# Fitting a nanobody to thioredoxin, one side chain at a time

A small, compact protein poses a chemical problem: with no deep pocket to fill, a binder must fit the surface well enough to repay the cost of displacing water. Our target is bacterial thioredoxin, which reduces disulfide bonds using a pair of cysteines, and our binder is a nanobody. Every structure and binding effect here is a model's prediction, and none is an experimental finding.

Target: MIEFTDDNFDREVIKSDKPVLVDFWAEWCAPCRMISPIIEEIAKEYEGKIKVGKLNVETYPDIASRYSIMSIPTLLIFKDGKVEDQIIGTVPKKKIKKKLESL

Starting nanobody: QVQLVESGGGSVQPGGSLRLSCVVSGYTSSILQMGWFRQVPGKGLEWVSGIIWSNGETYYADSVKGRFTISQDNAKNTVYLQMNSLKPEDTAMYYCAATDDLVVSLRGYKYWGKGTQVTVSS

Computed backbone of the complex, before any changes:
């Protein structure tokens, strides 16, 4: 699972040949920590098909602002460098997978 | 409405200990998580520690891990922060905070106490 940063976001997310799932989180967000194992499971299951990573909104607030992230956890799904879908809050793994399968 | 009242702050020598308390009243059954934040004057808020109210899972900032312990006493609706091996850089106003939602606003936690001062100096 990839850590997205100011330095790699363009290369790893915007210019990706694969869809990208971005988990926006922060240390102080307990619900973010509750879904982290689910996101890691998805990263393993979709290895080679979907790039999965996390972005810390405390460390990289400019990226969070760019995509109007107002609350966390928020998952953004990118396809061809554009936001294709969004999931706000904690949701069951199956809901995340359903959105990924509909890409 | 949820109300949070901190206590236990004070002055201590480096290497000393303090225990902060945060008494919660109001809609305690709706609280999902609680935490401690601190602020040095002229600087932004820094998250220190957090606890998930329902299951007791705890989380810590790297700067305090191993020295601070957050805990809860559900019978007293109280969250504690045990601060050991205190350093001058731990000097700050400490705030207890809580939120009652599965999402957390980037603007911060919903409910805040008034703070309790911790001063660590020789």
């Amino acid at each position: 699972m990839i850590e997205f940063t100011d330095d790699n976001f363009d290369r790893e997310v915007i210019k990706s040949d694969k869809p990208v799932l971005v988990d926006f989180w922060a240390e102080w967000c307990a619900p973010c920590r509750m879904i982290s194992p689910i996101i890691e499971e998805i990263a393993k299951e979709y290895e080679g098909k979907i790039k999965v990573g996390k972005l810390n909104v405390e460390t990289y607030p400019d990226i969070a602002s760019r995509y109007s992230i107002m609350s966390i956890p928020t998952l953004l799904i990118f396809k061809d460098g554009k936001v294709e879908d969004q999931i706000i809050g904690t949701v069951p793994k199956k809901k995340i997978k359903k959105k990924l399968e509909s890409l | 409405q949820v109300q949070l009242v901190e206590s236990g702050g004070g002055s201590v020598q480096p290497g000393g200990s303090l225990r902060l308390s945060c008494v919660v009243s109001g809609y305690t059954s709706s609280i999902l998580q609680m935490g401690w934040f601190r602020q040095v004057p002229g600087k932004g808020l820094e998250w220190v520690s957090g606890i998930i109210w329902s299951n007791g899972e705890t989380y810590y900032a790297d700067s305090v891990k191993g020295r601070f312990t957050i805990s809860q006493d559900n019978a007293k609706n109280t969250v504690y922060l045990q601060m050991n091996s205190l350093k001058p850089e731990d000097t700050a106003m400490y705030y207890c905070a809580a939120t009652d939602d599965l999402v957390v606003s980037l603007r911060g936690y919903k409910y805040w106490g008034k703070g309790t001062q911790v001063t660590v100096s020789s």

Numbering runs sequentially along each chain, without an antibody numbering scheme. All mutations are in the nanobody, and each design is built on and compared with the baseline, the best design so far.

## 1. What do L32F and S105D do?

These mutations put an aromatic ring in CDR1 and a negative charge in CDR3. The starting nanobody has no reliable pose, so its contacts are unknown.

Result: The pair is predicted to be roughly neutral. The pose stays uncertain, and the baseline stands.

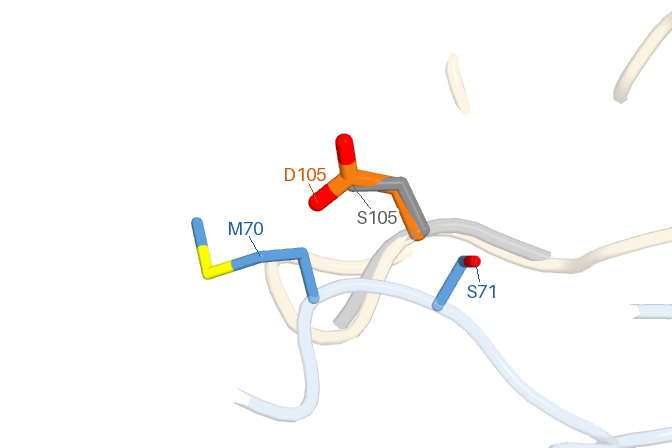
S105D near target M70 and S71, with the old side chain gray, the new one orange and target residues blue, as in all close-ups. Here and below, any dashes link polar atoms that lie close in one sampled model; the text follows the consensus of the predictions, so the two can differ.

## 2. What about L32K with Q33N?

Again from the unplaced starting nanobody, CDR1 trades leucine for lysine and shortens an amide side chain.

Result: The modelled interface improves, and this becomes the baseline. A credible pose emerges, with N33 against target P31 and K32 making no consistent contact. Lysine may suit an exposed position, though neither mutation is tested alone.

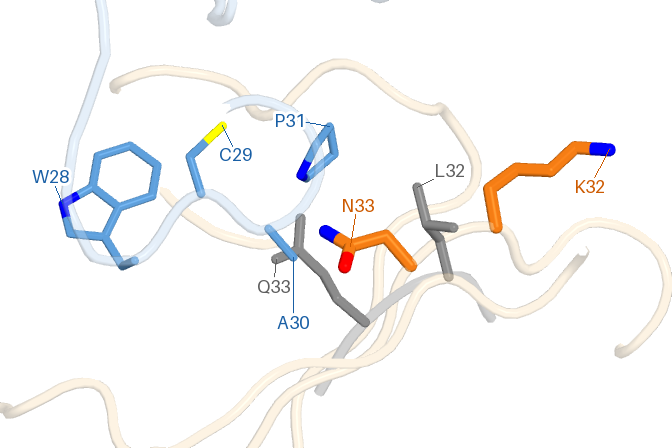
Q33N and L32K with target W28, C29, A30 and P31.

## 3. How do N33E and V104N fare?

N33 rests on target P31. In CDR3, V104 packs against target W28, C29 and P31, and forms a backbone hydrogen bond with target I72.

Result: The pair is predicted to diminish binding sharply, and the pose becomes uncertain. A charge and an amide probably make poor partners for this nonpolar patch.

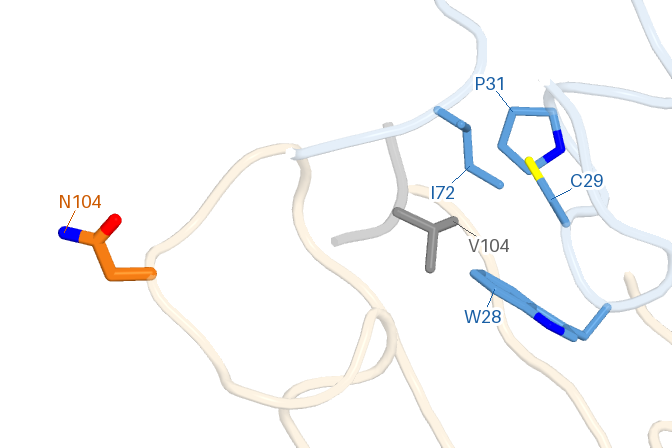
V104N laid onto the baseline pose, with target W28, C29, P31 and I72.

## 4. What follows from S105M and L106Y?

S105 only grazes target W28, M70 and S71. L106 nestles against target V57 and I69 through I72, with a backbone hydrogen bond to target M70.

Result: The modelled interface deteriorates, leaving no dependable pose. Both replacements are larger, so crowding is plausible.

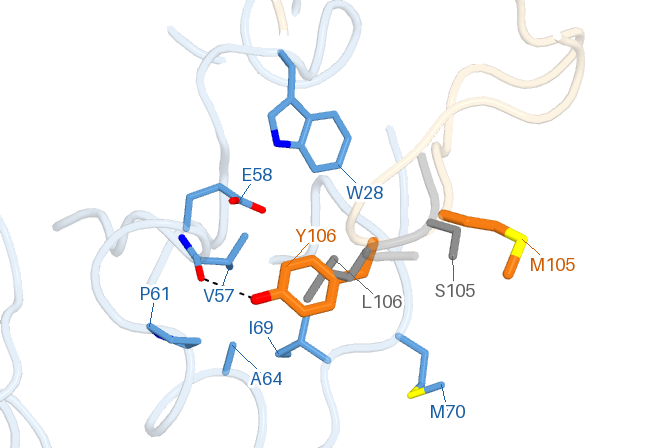
L106Y and S105M with target W28, V57, E58, P61, A64, I69 and M70.

## 5. And L106Y with L102V?

The same tyrosine replaces L106, while valine shortens L102, which brushes target P31, I72, P73 and T90.

Result: This combination is predicted to be very damaging, and the nanobody cannot be placed reliably. Suspicion falls on the shared tyrosine, although L102V may contribute.

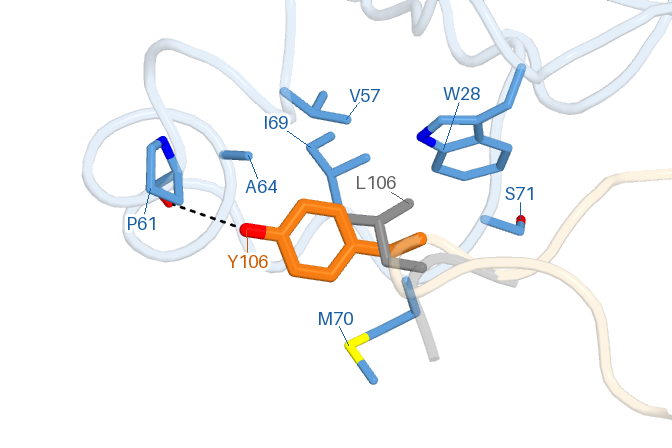
L106Y with target W28, V57, P61, A64, I69, M70 and S71.

## 6. What happens with I52M and L106F?

In CDR2, I52 lies against target A30, P31 and M34. Phenylalanine offers a ring without tyrosine's hydroxyl where L106 meets the target's V57 and M70 region.

Result: The modelled interface deteriorates badly, with no settled pose. The ring itself may fit poorly, but the flexible methionine could also be responsible.

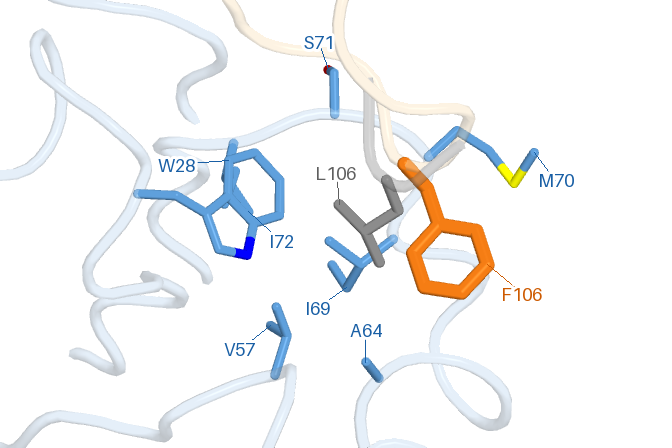
L106F with target W28, V57, A64, I69, M70, S71 and I72.

## 7. Where do Y59L and R107Y lead?

Y59 in CDR2 covers target A30 and R33, while R107 in CDR3 just reaches target M70.

Result: Together they are predicted to diminish binding greatly. No trustworthy pose remains. Leucine may lack the broad face that tyrosine offers the target helix, though R107Y also removes a charge.

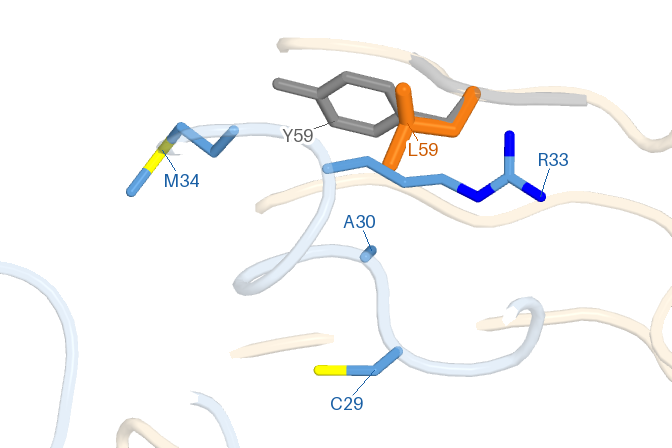
Y59L laid onto the baseline pose, with target C29, A30, R33 and M34.

## 8. What comes of N55T and L106I?

N55 in CDR2 skims target M34. Isoleucine keeps the size of L106, which touches target V57 and I69 through I72, but moves its branch point.

Result: The pair is predicted to be tolerated, leaving the baseline in place. I106 keeps the backbone bond and most of the packing, but misses target V57. T55 makes no lasting contact, and I52 loses target P31. A leucine-sized aliphatic group seems sufficient at 106.

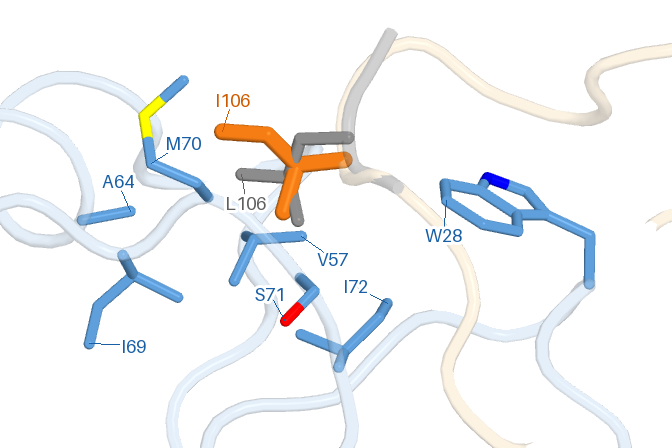
L106I with target W28, V57, A64, I69, M70, S71 and I72.

## 9. How does CDR2 respond to I52T and Y59W?

I52 meets target A30, P31 and M34, and Y59 meets target A30 and R33. One becomes smaller and more polar, the other bulkier.

Result: The change is predicted to be damaging, and the pose is left in doubt. Either may spoil the fit against the helix.

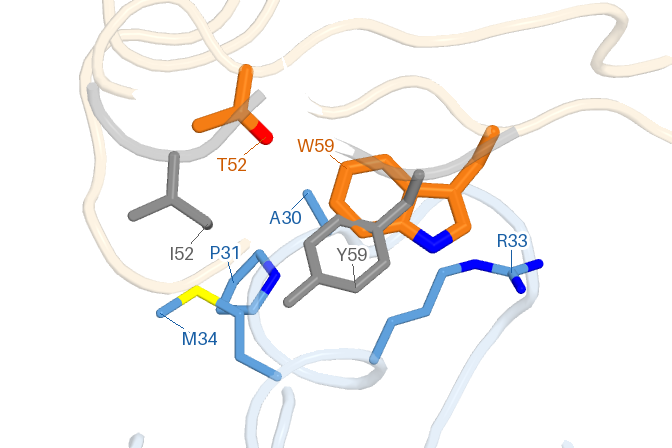
Y59W and I52T with target A30, P31, R33 and M34.

## 10. What does adding a carbon through both V103I and V104I do?

In CDR3, V103 touches target S71 and I88, while V104 sits on target W28, C29 and P31.

Result: The pair is predicted to boost binding substantially and becomes the baseline. I103 now contacts target I88 and G89. I104 retains valine's partners and the backbone bond to target I72, while N33 loosens from target P31. The extra carbons probably fill space more snugly while preserving the branching that favors an extended backbone. Their separate contributions are unknown.

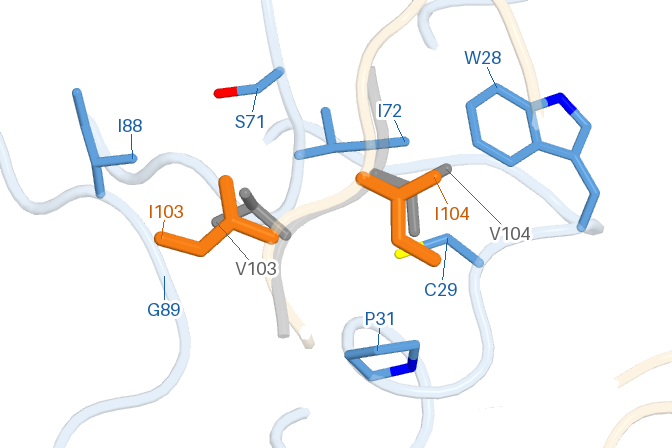
V104I and V103I with target W28, C29, P31, S71, I72, I88 and G89.

## 11. What is the effect of L102N and I103L?

L102 now leans on target P31, and I103 on target I88 and G89.

Result: The modelled interface deteriorates markedly. N102 still touches target P31, which N33 regains, and L103 lies against target S71, I72, P73 and I88. However, I52 loses target P31 and Y59 loses target M34. Added polarity or altered branching may shift the nanobody along the helix.

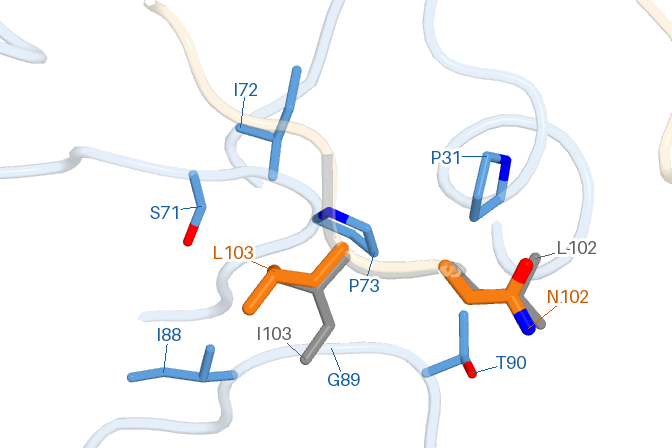
I103L and L102N with target P31, S71, I72, P73, I88, G89 and T90.

## 12. What about N33W and L106H?

N33 lightly touches target A30 and P31, while L106 is packed against target V57 and I69 through I72.

Result: These mutations are predicted to be severely damaging, and no convincing pose is found. Histidine's polar ring probably suits the leucine site poorly, and tryptophan may crowd the helix.

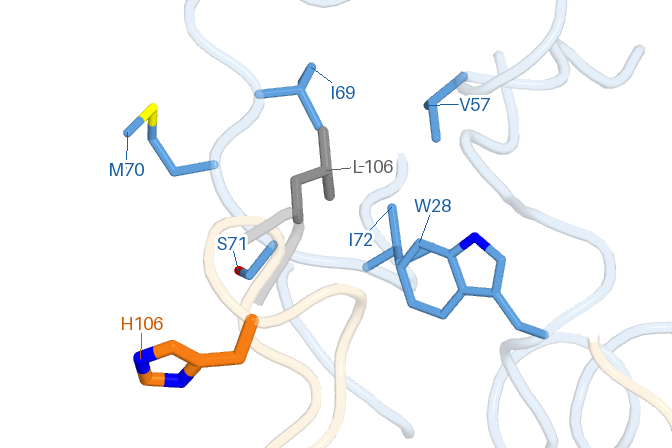
L106H laid onto the baseline pose, with target W28, V57, I69, M70, S71 and I72.

## 13. How do I103V and I104Y play out?

I103, on target I88 and G89, reverts to valine. I104, on target W28, C29 and P31, becomes aromatic.

Result: The design is predicted to diminish binding steeply, and its placement is unclear. Valine at 103 supported a pose earlier, so an oversized tyrosine is the likelier cause.

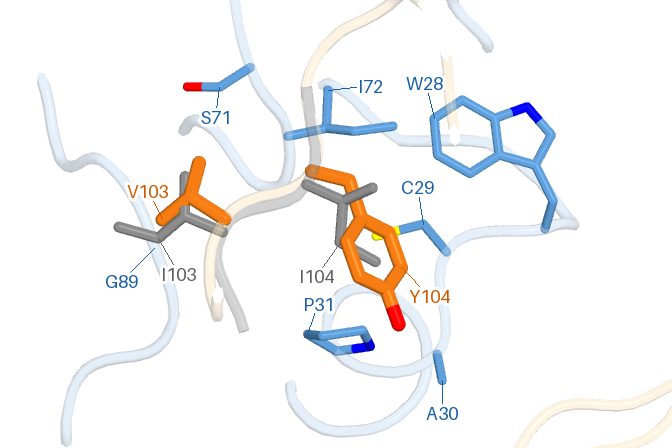
I104Y and I103V with target W28, C29, A30, P31, S71, I72 and G89.

## 14. What does W53T do alone?

W53 in CDR2 has no consistent contact with the target.

Result: This mutation is predicted to be advantageous and joins the baseline. T53 has no regular target partner either, so contacts do not explain the gain. An effect on loop shape is possible.

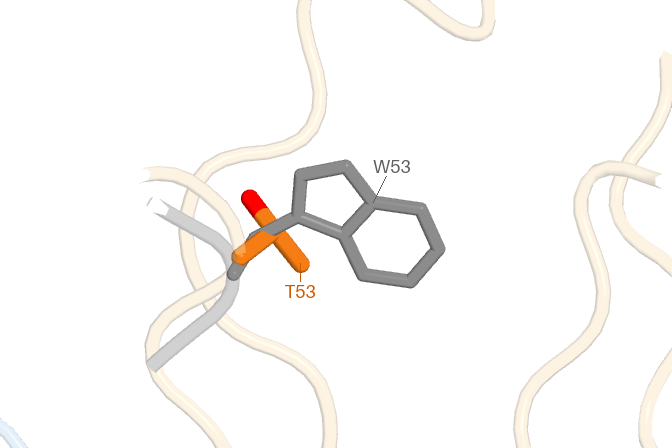
W53T, with no target residue near enough to draw.

## 15. What does L106N do alone?

Asparagine resembles leucine in shape but is polar. L106 currently contacts target V57, I69, M70 and I72.

Result: The modelled interface deteriorates drastically. N106 keeps neither steady packing nor the backbone bond to target M70, although N33 picks up target P31. This single change suggests that nonpolar packing holds this stretch of CDR3 in place.

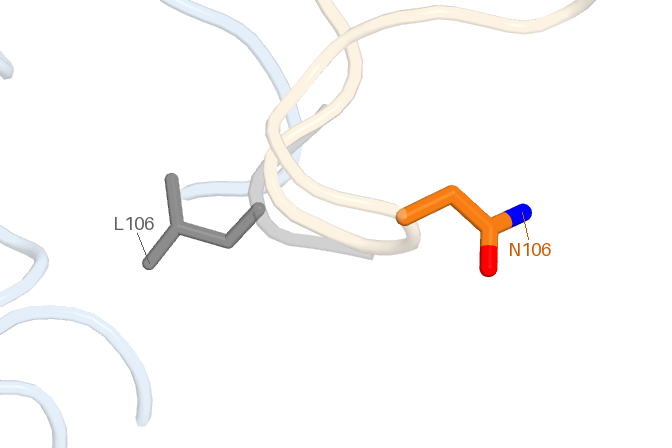
L106N, with the baseline nanobody laid onto the new pose and no target residue near enough to draw.

## 16. What happens with N55G and Y59H?

N55 grazes target M34, while Y59 now spans target A30, R33 and M34.

Result: The pair is predicted to diminish binding. G55 has no stable contact, and H59 keeps target A30 and R33 but loses M34. The smaller ring may cover too little helix, or glycine may loosen the loop.

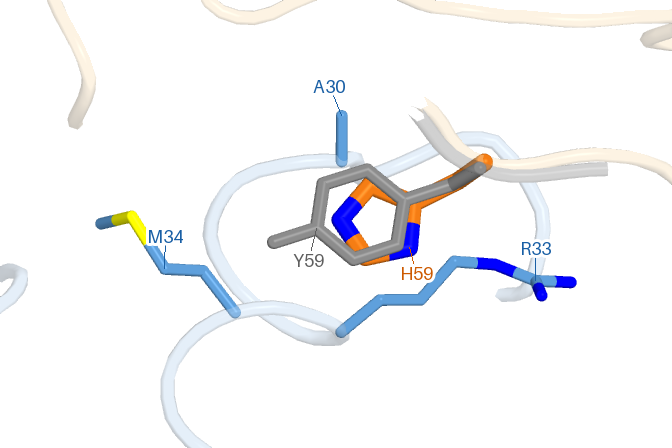
Y59H with target A30, R33 and M34.

## 17. And N33F with L102F?

Both nanobody residues border target P31, N33 lightly and L102 more firmly.

Result: The two rings are predicted to be highly damaging. F33 contacts target A30, P31 and M34, and F102 reaches target M34 and T90. Meanwhile I52 loses target P31, and Y59 loses target A30 and M34. The new bulk appears to displace existing CDR2 packing.

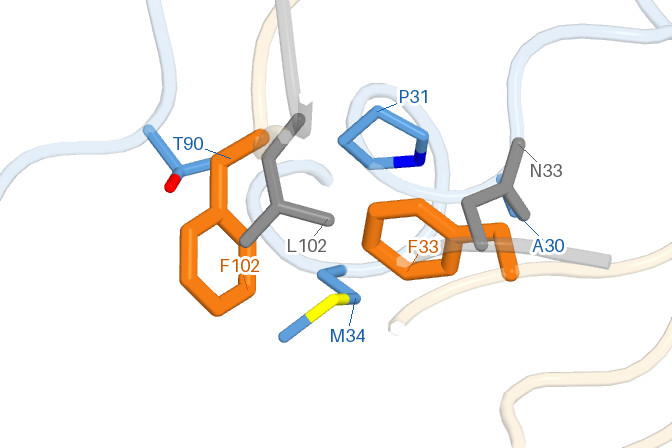
L102F and N33F with target A30, P31, M34 and T90.

## What this target wants

Design 14 is the best overall, carrying L32K, Q33N, W53T, V103I and V104I. Its modelled interface is confident and greatly improved over the start.

Final nanobody: QVQLVESGGGSVQPGGSLRLSCVVSGYTSSIKNMGWFRQVPGKGLEWVSGIITSNGETYYADSVKGRFTISQDNAKNTVYLQMNSLKPEDTAMYYCAATDDLIISLRGYKYWGKGTQVTVSS

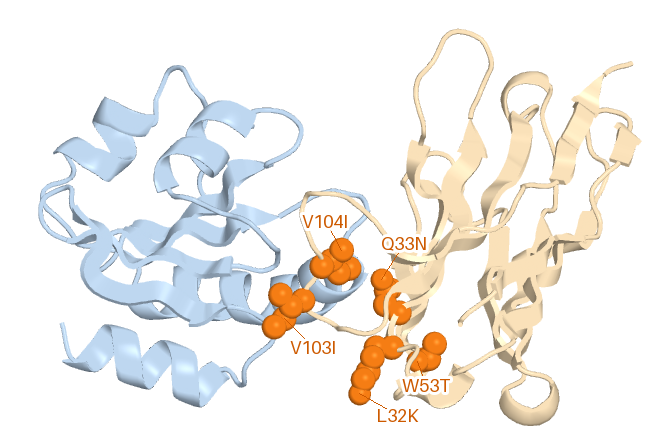
The final complex, with the target pale blue, the nanobody pale orange and side chains that differ from the start as orange spheres.

The predictions favor an aliphatic CDR3 laid along the target's loops. Nanobody I104 packs on target W28 and P31, and L106 on target V57, I69, M70 and I72. Their backbones hydrogen-bond to target I72 and M70, respectively. Isoleucine is preferred across 103 and 104, with I103 reaching target I88 and G89. Position 106 accepts leucine or isoleucine, and L102 adds packing on target P31.

Around this core, the models favor keeping nanobody I52 and Y59 against the target helix spanning A30 to M34. Framework F37 and W47 and CDR3 Y109 surround target W28, with Y109 also hydrogen-bonding to its backbone, though none of these is varied here.

The predictions argue against polar or aromatic replacements at nanobody positions 104 and 106, and against large rings at 33 and 102, although most of that evidence comes from paired mutations. Away from the contact surface, they prefer threonine to tryptophan at 53. Overall, they favor modest nonpolar additions that leave neighboring contacts largely intact.